A single histidine ends the target chain, the only residue of the site that lies outside a helix. The target is a membrane-bound protein, or possibly one domain of it, and the binder is an 85-residue minibinder with two helices. Every pose and outcome here comes from structure prediction, and none has been confirmed by experiment.

Target: MNNSNQQALLKLQEIESTLQERENSAAELKKVVDELKGIVQDIDKKMAISEEKQSHLFYRIEHLEQELEDLEAKDEKGDDRQRKLVENALMVVLGGLISYIFSLASKH

Starting binder: SPDPILEGYKQYLSIAKKNKRNSKKQLKRLKERKKEVEEEGGEGAEEEVEEIERQIEDTKNIIDAYERLIDWYERLIAMRERRNQ

Here is the predicted structure of the unmutated complex.
Amino acid sequence: MNNSNQQALLKLQEIESTLQERENSAAELKKVVDELKGIVQDIDKKMAISEEKQSHLFYRIEHLEQELEDLEAKDEKGDDRQRKLVENALMVVLGGLISYIFSLASKH
Amino acid sequence: SPDPILEGYKQYLSIAKKNKRNSKKQLKRLKERKKEVEEEGGEGAEEEVEEIERQIEDTKNIIDAYERLIDWYERLIAMRERRNQ
């Protein structure tokens, strides 16, 4: 496991801790962050991931972390648009994971 | 579309299911090829079987990854549909 992967997992854990201190307004986002963290950990354990592809995954994860932080700041103001933006970002990251897995399958 | 995020989730779920099905077809082909090589035998058969076994393991891991993504999308879809009601 390289240093960039470890740093991304640590940042996801940090966001998870912040969300745990918030009540129901953050519960759905926490579930998404926990599940994304699990997917990244499983990929890291089962697959040799090139450094370039790892950087792309962690770039997308870092964008999710920033958008979750922005949502937390705006959630005190009741902004459903921000929640939809985070959900779009998750759709993009998961689409990237699907493409990454397909690329691995195609190398056989 | 009244909910483009929900539609996006459904589109990616469909893609993951298709890719999983294709990987399962590949797994079946690899298992059939392994049996054919084992029954025919000959020079190099043991090395070819070992390579096929590595490909089988990789394909199983890929199927497992798709299953996790499918489950995640299905839960996100369910949560969003409940919230829209």

Each mutant is compared with the parent, the best design up to that point. Mutations are always in the binder, and the residues they contact belong to the target.

## Positions 12 and 75

Tyr12 to Ala in helix 1 comes with Arg75 to Lys in helix 2. The starting design has no reliable pose, so neither old residue has a known partner. The mutant scores below it and is discarded. Its placement is just as uncertain, leaving no contacts to explain the drop.

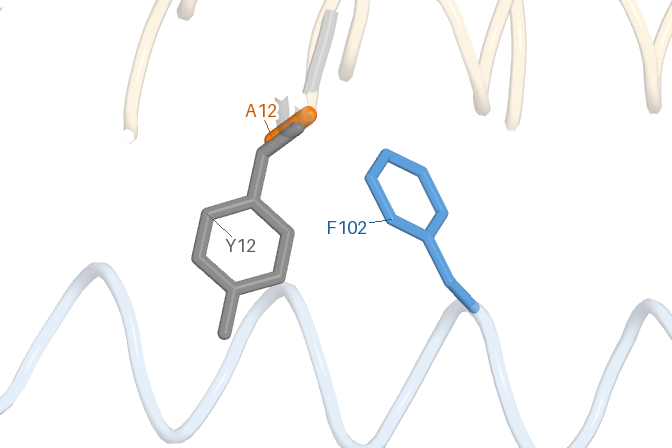
Tyr12 to Ala near target Phe102, with the old binder laid onto the new pose, the old side chain gray, the new one orange and target residues blue. In every panel, a dashed line is a polar contact in that particular model; a bond that most other predictions lack is treated as absent in the text.

## Position 73

Tyr73 to Leu changes a helix 2 residue, again with no known partner. The mutant outperforms the start in silico and becomes the parent. A pose now emerges, with Leu73 grazing target Leu94. So light a contact explains little, but a smaller aliphatic side chain may let the helices approach where tyrosine does not.

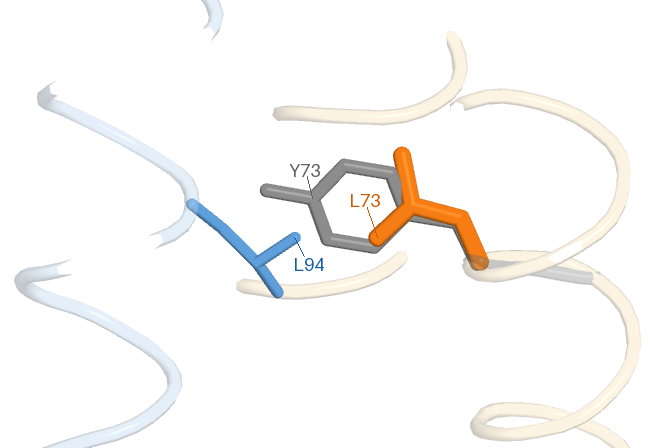
Tyr73 to Leu beside target Leu94, with the old binder laid onto the new pose.

## Positions 23 and 72

Ser23 to Asp changes a helix 1 residue with no consistent partner, while Trp72 to Ile removes a helix 2 ring lying against target Ile61, Leu90 and Leu94. The pair is expected to help greatly, and both are carried forward.

The binder moves. Ile72 lies against target Glu35 and Leu36, and Asp23 just brushes Ala105. Binder Arg68 leaves target Phe58 for Ile39 and a salt bridge with Asp42. Losing the bulky indole plausibly lets the helix settle differently, though neither mutation is tested alone.

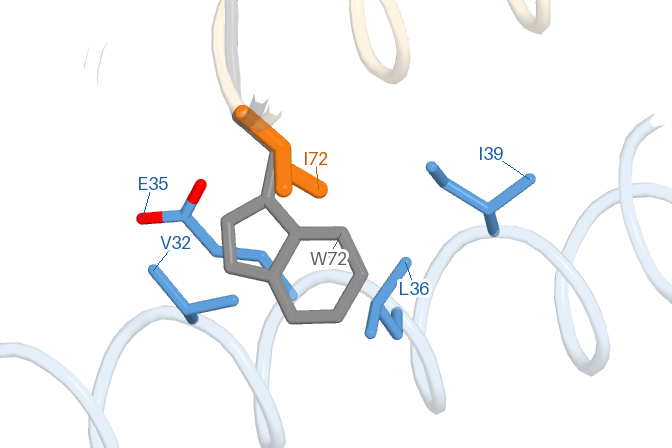
Trp72 to Ile with target Val32, Glu35, Leu36 and Ile39, the old binder laid onto the new pose.

## Positions 42 and 74

Gly42 to Asp, in a loop, joins Glu74 to Gln in helix 2. Neither old residue holds a contact with the target. The mutant scores level with the parent, which stays. The new side chains find no partners either, probably why the changes in charge go unnoticed.

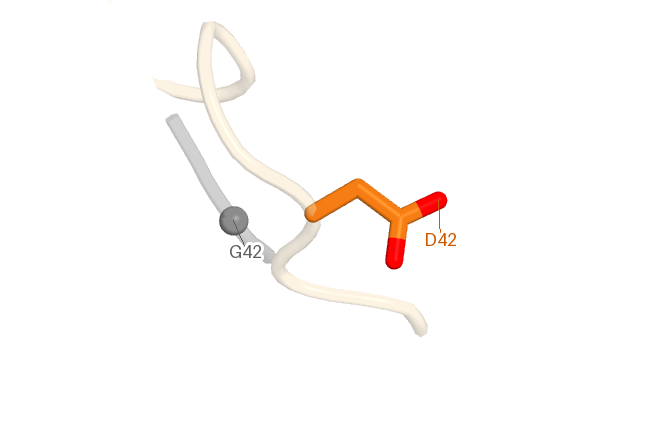
Gly42 to Asp, with no target residue close enough to draw.

## Positions 54 and 83

Arg54 to Thr and Arg83 to Glu both lie in helix 2. Arg54 has no regular partner, while binder Arg83 pairs with target Glu87 and rests against the target's own Arg83, a like charge. No real change is expected, and the parent is kept.

Thr54 stays free. Glu83 bridges to target Arg83 and hydrogen-bonds to Ser25, but now sits near Glu87. With opposite charges side by side on the target, the reversal seems to trade one attraction and repulsion for another.

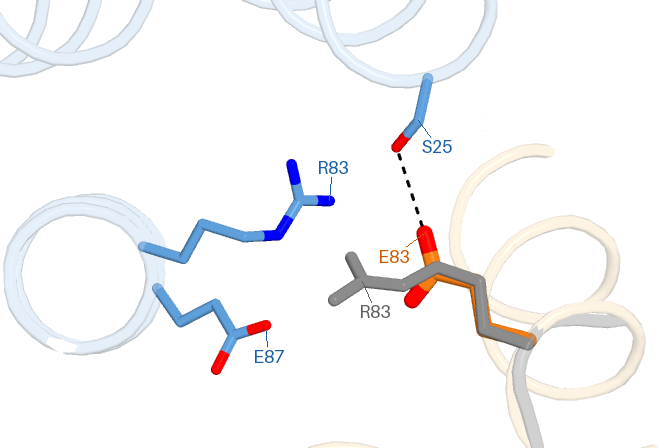
Binder Arg83 to Glu with target Ser25, Arg83 and Glu87.

## Positions 64 and 74

Asp64 to Glu is combined with Glu74 to Gln, both at helix 2 positions without a lasting contact. In silico the mutant only matches the parent. The longer Glu64 reaches target Lys46, while Gln74 stays free. An exposed salt bridge often adds little, since water already solvates both charges well.

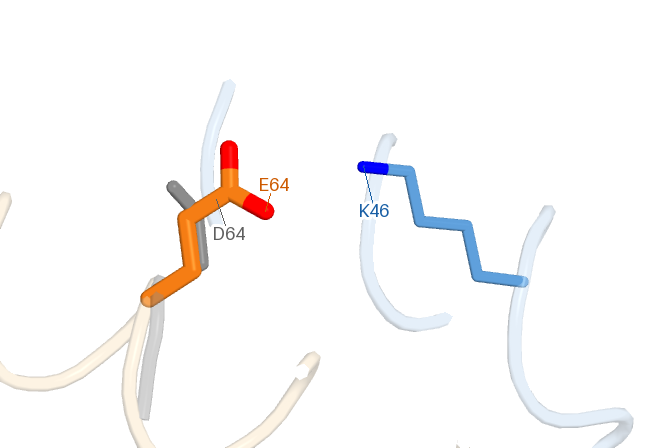
Asp64 to Glu beside target Lys46.

## Positions 42 and 64

Gly42 to Asp and Asp64 to Glu now come together, neither old residue engaging the target. The result is another tie. Glu64 again bridges to target Lys46, Asp42 has no partner, and binder Asp58 loses its hydrogen bond to target His108. The bridge has now appeared in two backgrounds without a net gain.

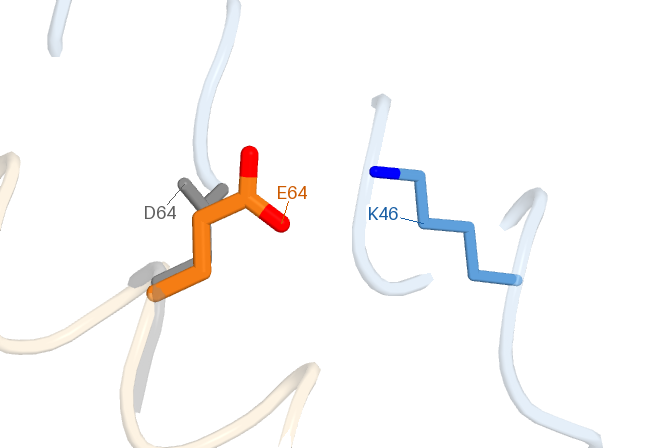
Asp64 to Glu and target Lys46 in the mutant that also carries Asp42.

## Position 71

Asp71 to Asn removes a helix 2 negative charge close to target Glu35. The mutant scores about the same as the parent and is set aside. Asn71 only skims Glu35, and binder Asp58 lets go of its bond to target His108. The repulsion is probably mild, or its relief is offset.

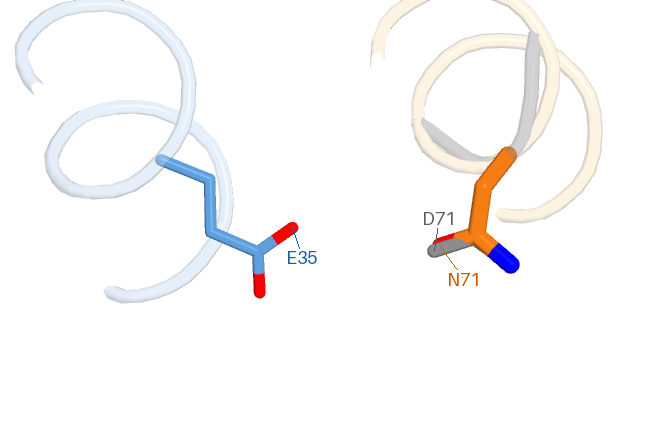
Asp71 to Asn beside target Glu35.

## Positions 15 and 61

Ile15 to Leu alters a helix 1 residue that grazes target Ile98, and Asn61 to Arg a helix 2 residue lying on Lys46 and Met47. The pair is expected neither to help nor to hurt, so the parent stands.

The binder repositions, with Leu15 firmly on Ile98 and Arg61 on target Phe58. Binder Ile5 and Tyr9 move from target Met91 and Leu94 toward Asn88 and Glu87. Gains and losses appear to balance.

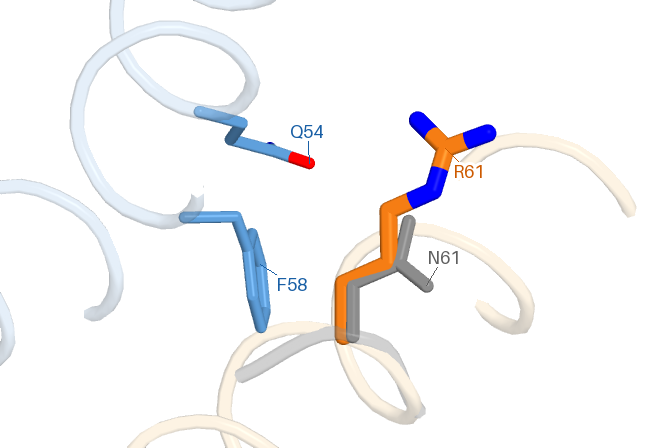
Asn61 to Arg with target Gln54 and Phe58, the old binder laid onto the new pose.

## Positions 5 and 75

Ile5 to Pro changes a residue early in helix 1 that rests on target Met91, and Arg75 to Leu removes a salt bridge to Glu35. The mutant scores on a par with the parent and is not kept. Pro5 only brushes Glu87 and Met91, and Leu75 brushes Val32. Binder Arg68 picks up the bridge to Glu35, which may cover the loss.

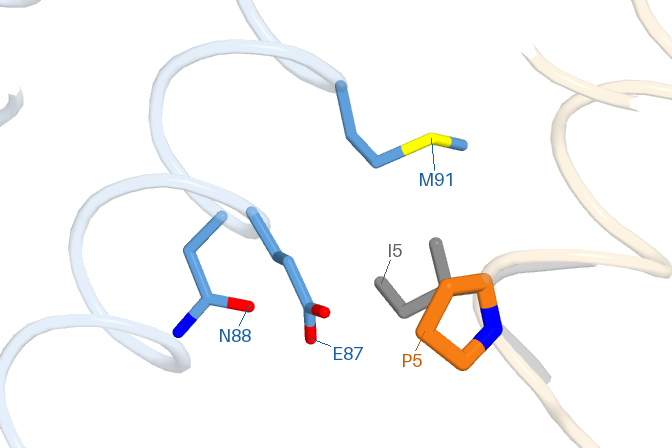
Ile5 to Pro with target Glu87, Asn88 and Met91.

## Positions 66 and 75

Tyr66 to Trp accompanies Arg75 to Lys in helix 2. The tyrosine lies on target Ile101 and hydrogen-bonds to the Phe102 backbone, and the arginine pairs with Glu35. The mutant draws level in silico, leaving the parent in place. Lys75 keeps the bridge, and Trp66 spreads over Ile98, Ile101 and Phe102 without the hydrogen bond. Extra nonpolar contact may simply replace the polar one.

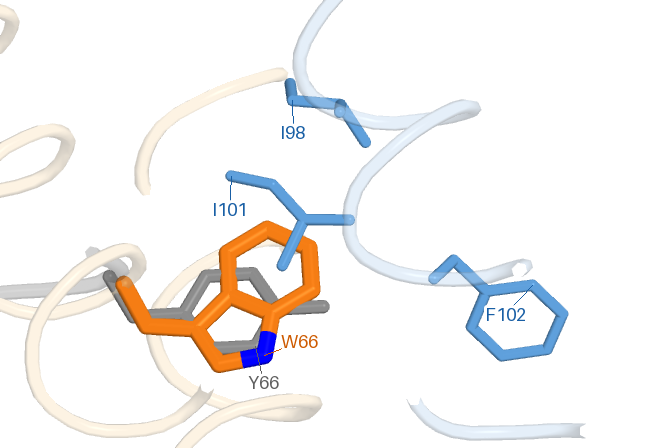
Tyr66 to Trp with target Ile98, Ile101 and Phe102.

## Positions 65 and 76

Ala65 to Phe and Leu76 to Phe put two rings on helix 2. The alanine sits against target Ile43 and Ile101, the leucine against Val32, Leu90 and Leu94. This mutant underperforms the parent in silico and is dropped.

Phe65 adds contacts with target Asp42 and Met47, while Phe76 exchanges Leu94 for Leu29. Binder Arg82 loses its bridge to target Glu28. Either ring could be wedging the helices apart, so touching more residues need not mean a better fit.

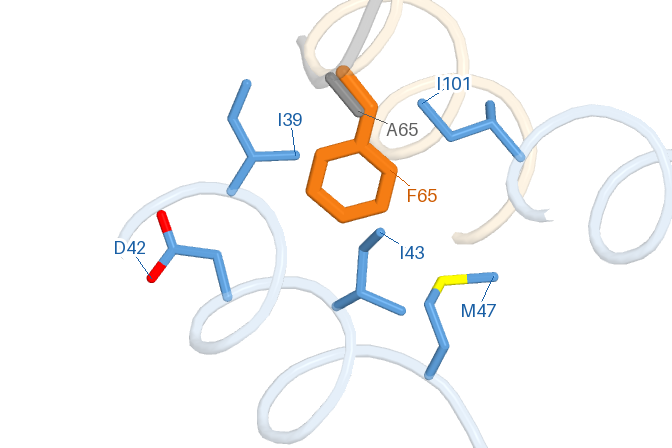
Ala65 to Phe among target Ile39, Asp42, Ile43, Met47 and Ile101.

## Positions 65 and 66

Ala65 to Leu and Tyr66 to Leu change neighbors that share target Ile101, with the alanine also on Ile43 and the tyrosine bonded to the Phe102 backbone. The pair is expected to hurt and is not retained.

Leu65 keeps only Ile43, and Leu66 only Ile101. Binder Arg83 also loses its bridge to target Glu87. Both mutants that enlarge position 65 fall behind, suggesting little room there, though each carries a second mutation.

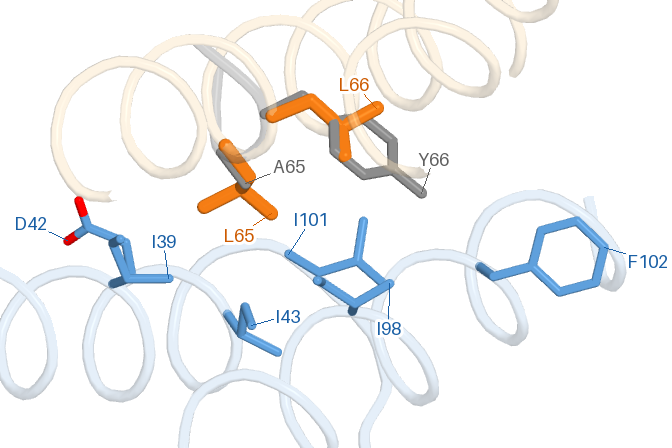
Ala65 to Leu and Tyr66 to Leu with target Ile39, Asp42, Ile43, Ile98, Ile101 and Phe102.

## Positions 71 and 80

Asp71 to Lys and Arg80 to Glu reverse two helix 2 charges, the first near target Glu35 and the second bridged to Glu87. The mutant scores no differently to speak of, and the parent remains. Lys71 finds no stable partner, and Glu80 faces the like charge of Glu87. Either the effects cancel or these charges matter little.

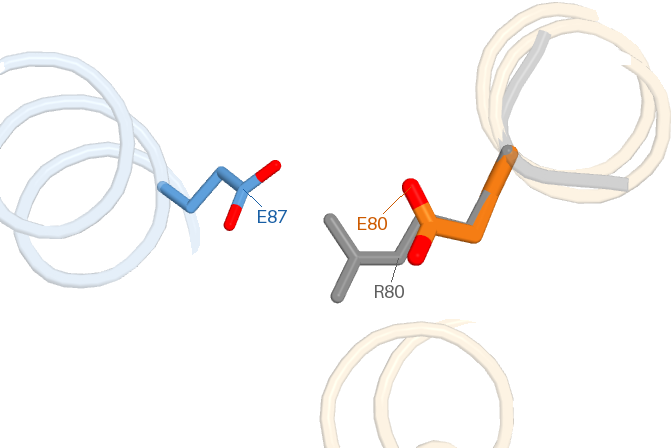
Arg80 to Glu beside target Glu87.

## Positions 12 and 72

Tyr12 to Ala is paired with Ile72 to Ser. The tyrosine hydrogen-bonds to the backbone of target Met91 and covers Met91, Leu94, Gly95 and Ile98, while the isoleucine rests on Glu35 and Leu36. The mutant scores far below the parent and is discarded.

Ala12 barely reaches Ile98, and Ser72 only skims Val32, Glu35, Leu36 and Ile39. Both helices lose packing at once, a likely cause, though the cost cannot be divided between them.

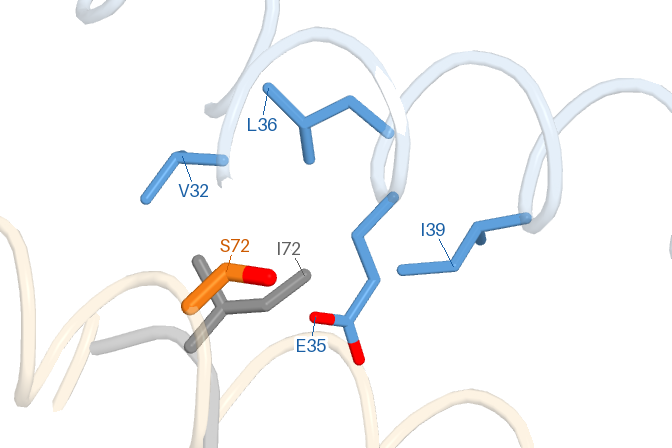
Ile72 to Ser with target Val32, Glu35, Leu36 and Ile39.

## Positions 12 and 66

Tyr12 to Asn and Tyr66 to Leu remove the rings that bond to the target backbone at Met91 and Phe102 and cover Ile98 and Ile101. The mutant outperforms the parent in silico and replaces it.

Asn12 keeps the Met91 hydrogen bond and the Ile98 contact, and Leu66 stays on Ile101. The pose shifts: binder Ile5 moves onto target Glu87 and Asn88, Tyr9 bonds to the Glu87 backbone, and helix 2 now runs along target Phe58, Ile61 and Leu68. Smaller side chains may allow this reseating, with asparagine preserving a bond that alanine cannot make. Leu66 also appears in a losing mutant, beside Leu65, so its own contribution is unresolved.

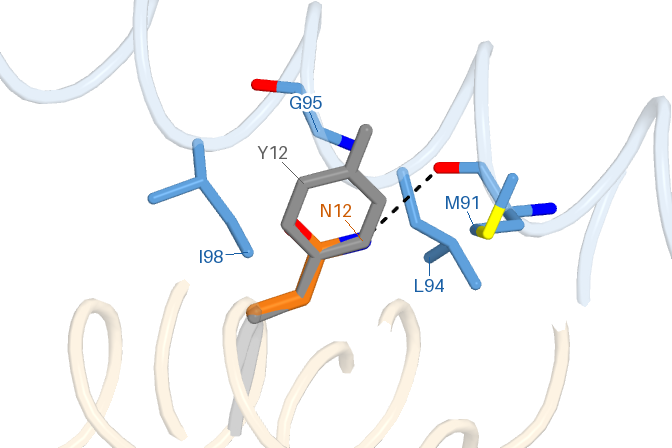
Tyr12 to Asn with target Met91, Leu94, Gly95 and Ile98, the old binder laid onto the new pose.

## Positions 58 and 73

Asp58 to Thr changes a helix 2 residue that hydrogen-bonds to target Gln54 and rests on His108. Leu73 to Tyr restores the original ring where leucine sits against Leu94. The pair is expected to hurt badly, and the parent is kept. No reliable pose remains. Tyr73 is the likelier cause, since every design carrying it lacks one, but Thr58 may contribute.

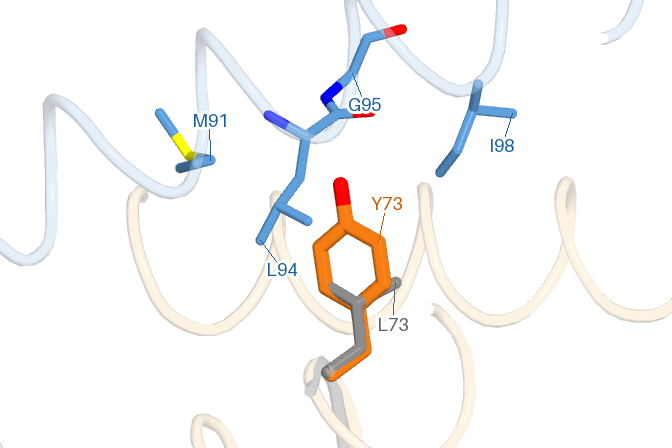
Leu73 to Tyr with target Met91, Leu94, Gly95 and Ile98, the mutant laid onto the parent's pose.

## The resulting design

The best design carries Tyr12 to Asn, Ser23 to Asp, Tyr66 to Leu, Trp72 to Ile and Tyr73 to Leu. It scores far above the start, with a confidently predicted interface.

Final binder: SPDPILEGYKQNLSIAKKNKRNDKKQLKRLKERKKEVEEEGGEGAEEEVEEIERQIEDTKNIIDALERLIDILERLIAMRERRNQ

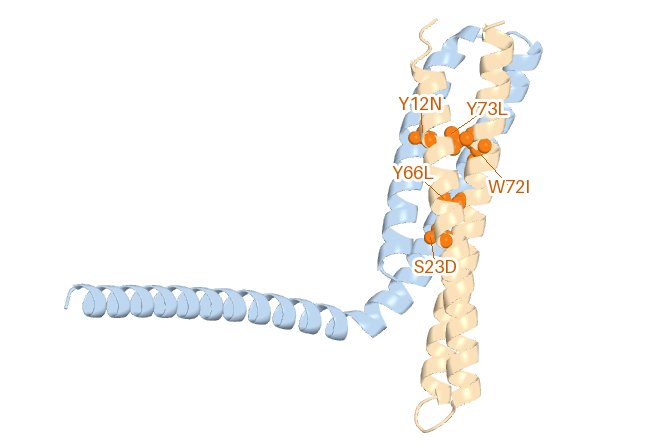
The final complex, with the target pale blue, the binder pale orange and side chains that differ from the start as orange spheres.

The predictions favor medium-sized aliphatic side chains along the target's hydrophobic helix faces. Binder Leu73, the only substitution shown to help on its own, meets target Leu94. Ile72 lies among target Leu64, Glu65, Leu68 and Leu94, while binder Leu66, Leu69 and Leu76 cover target Ile101, Leu97 and Leu90. Binder position 65, now against target Phe58, appears best kept small.

On helix 1, the models favor binder Tyr9 and a compact hydrogen-bond donor at 12, which bond to the target backbone at Glu87 and Met91, with binder Ile15 and Ala16 on target Ile98. Binder Asp58 and Asn61 bond to target Gln54. Binder arginines 68, 75, 80, 82 and 83 pair with target Glu65, Glu72, Glu87, Asp75 and Asp80, although charge changes in the earlier pose made little difference.

The predictions argue most clearly against tyrosine at binder position 73. On the evidence of paired mutations, they also disfavor tryptophan at 72, added bulk at 65 or 76, and cutting 12 and 72 back to alanine and serine.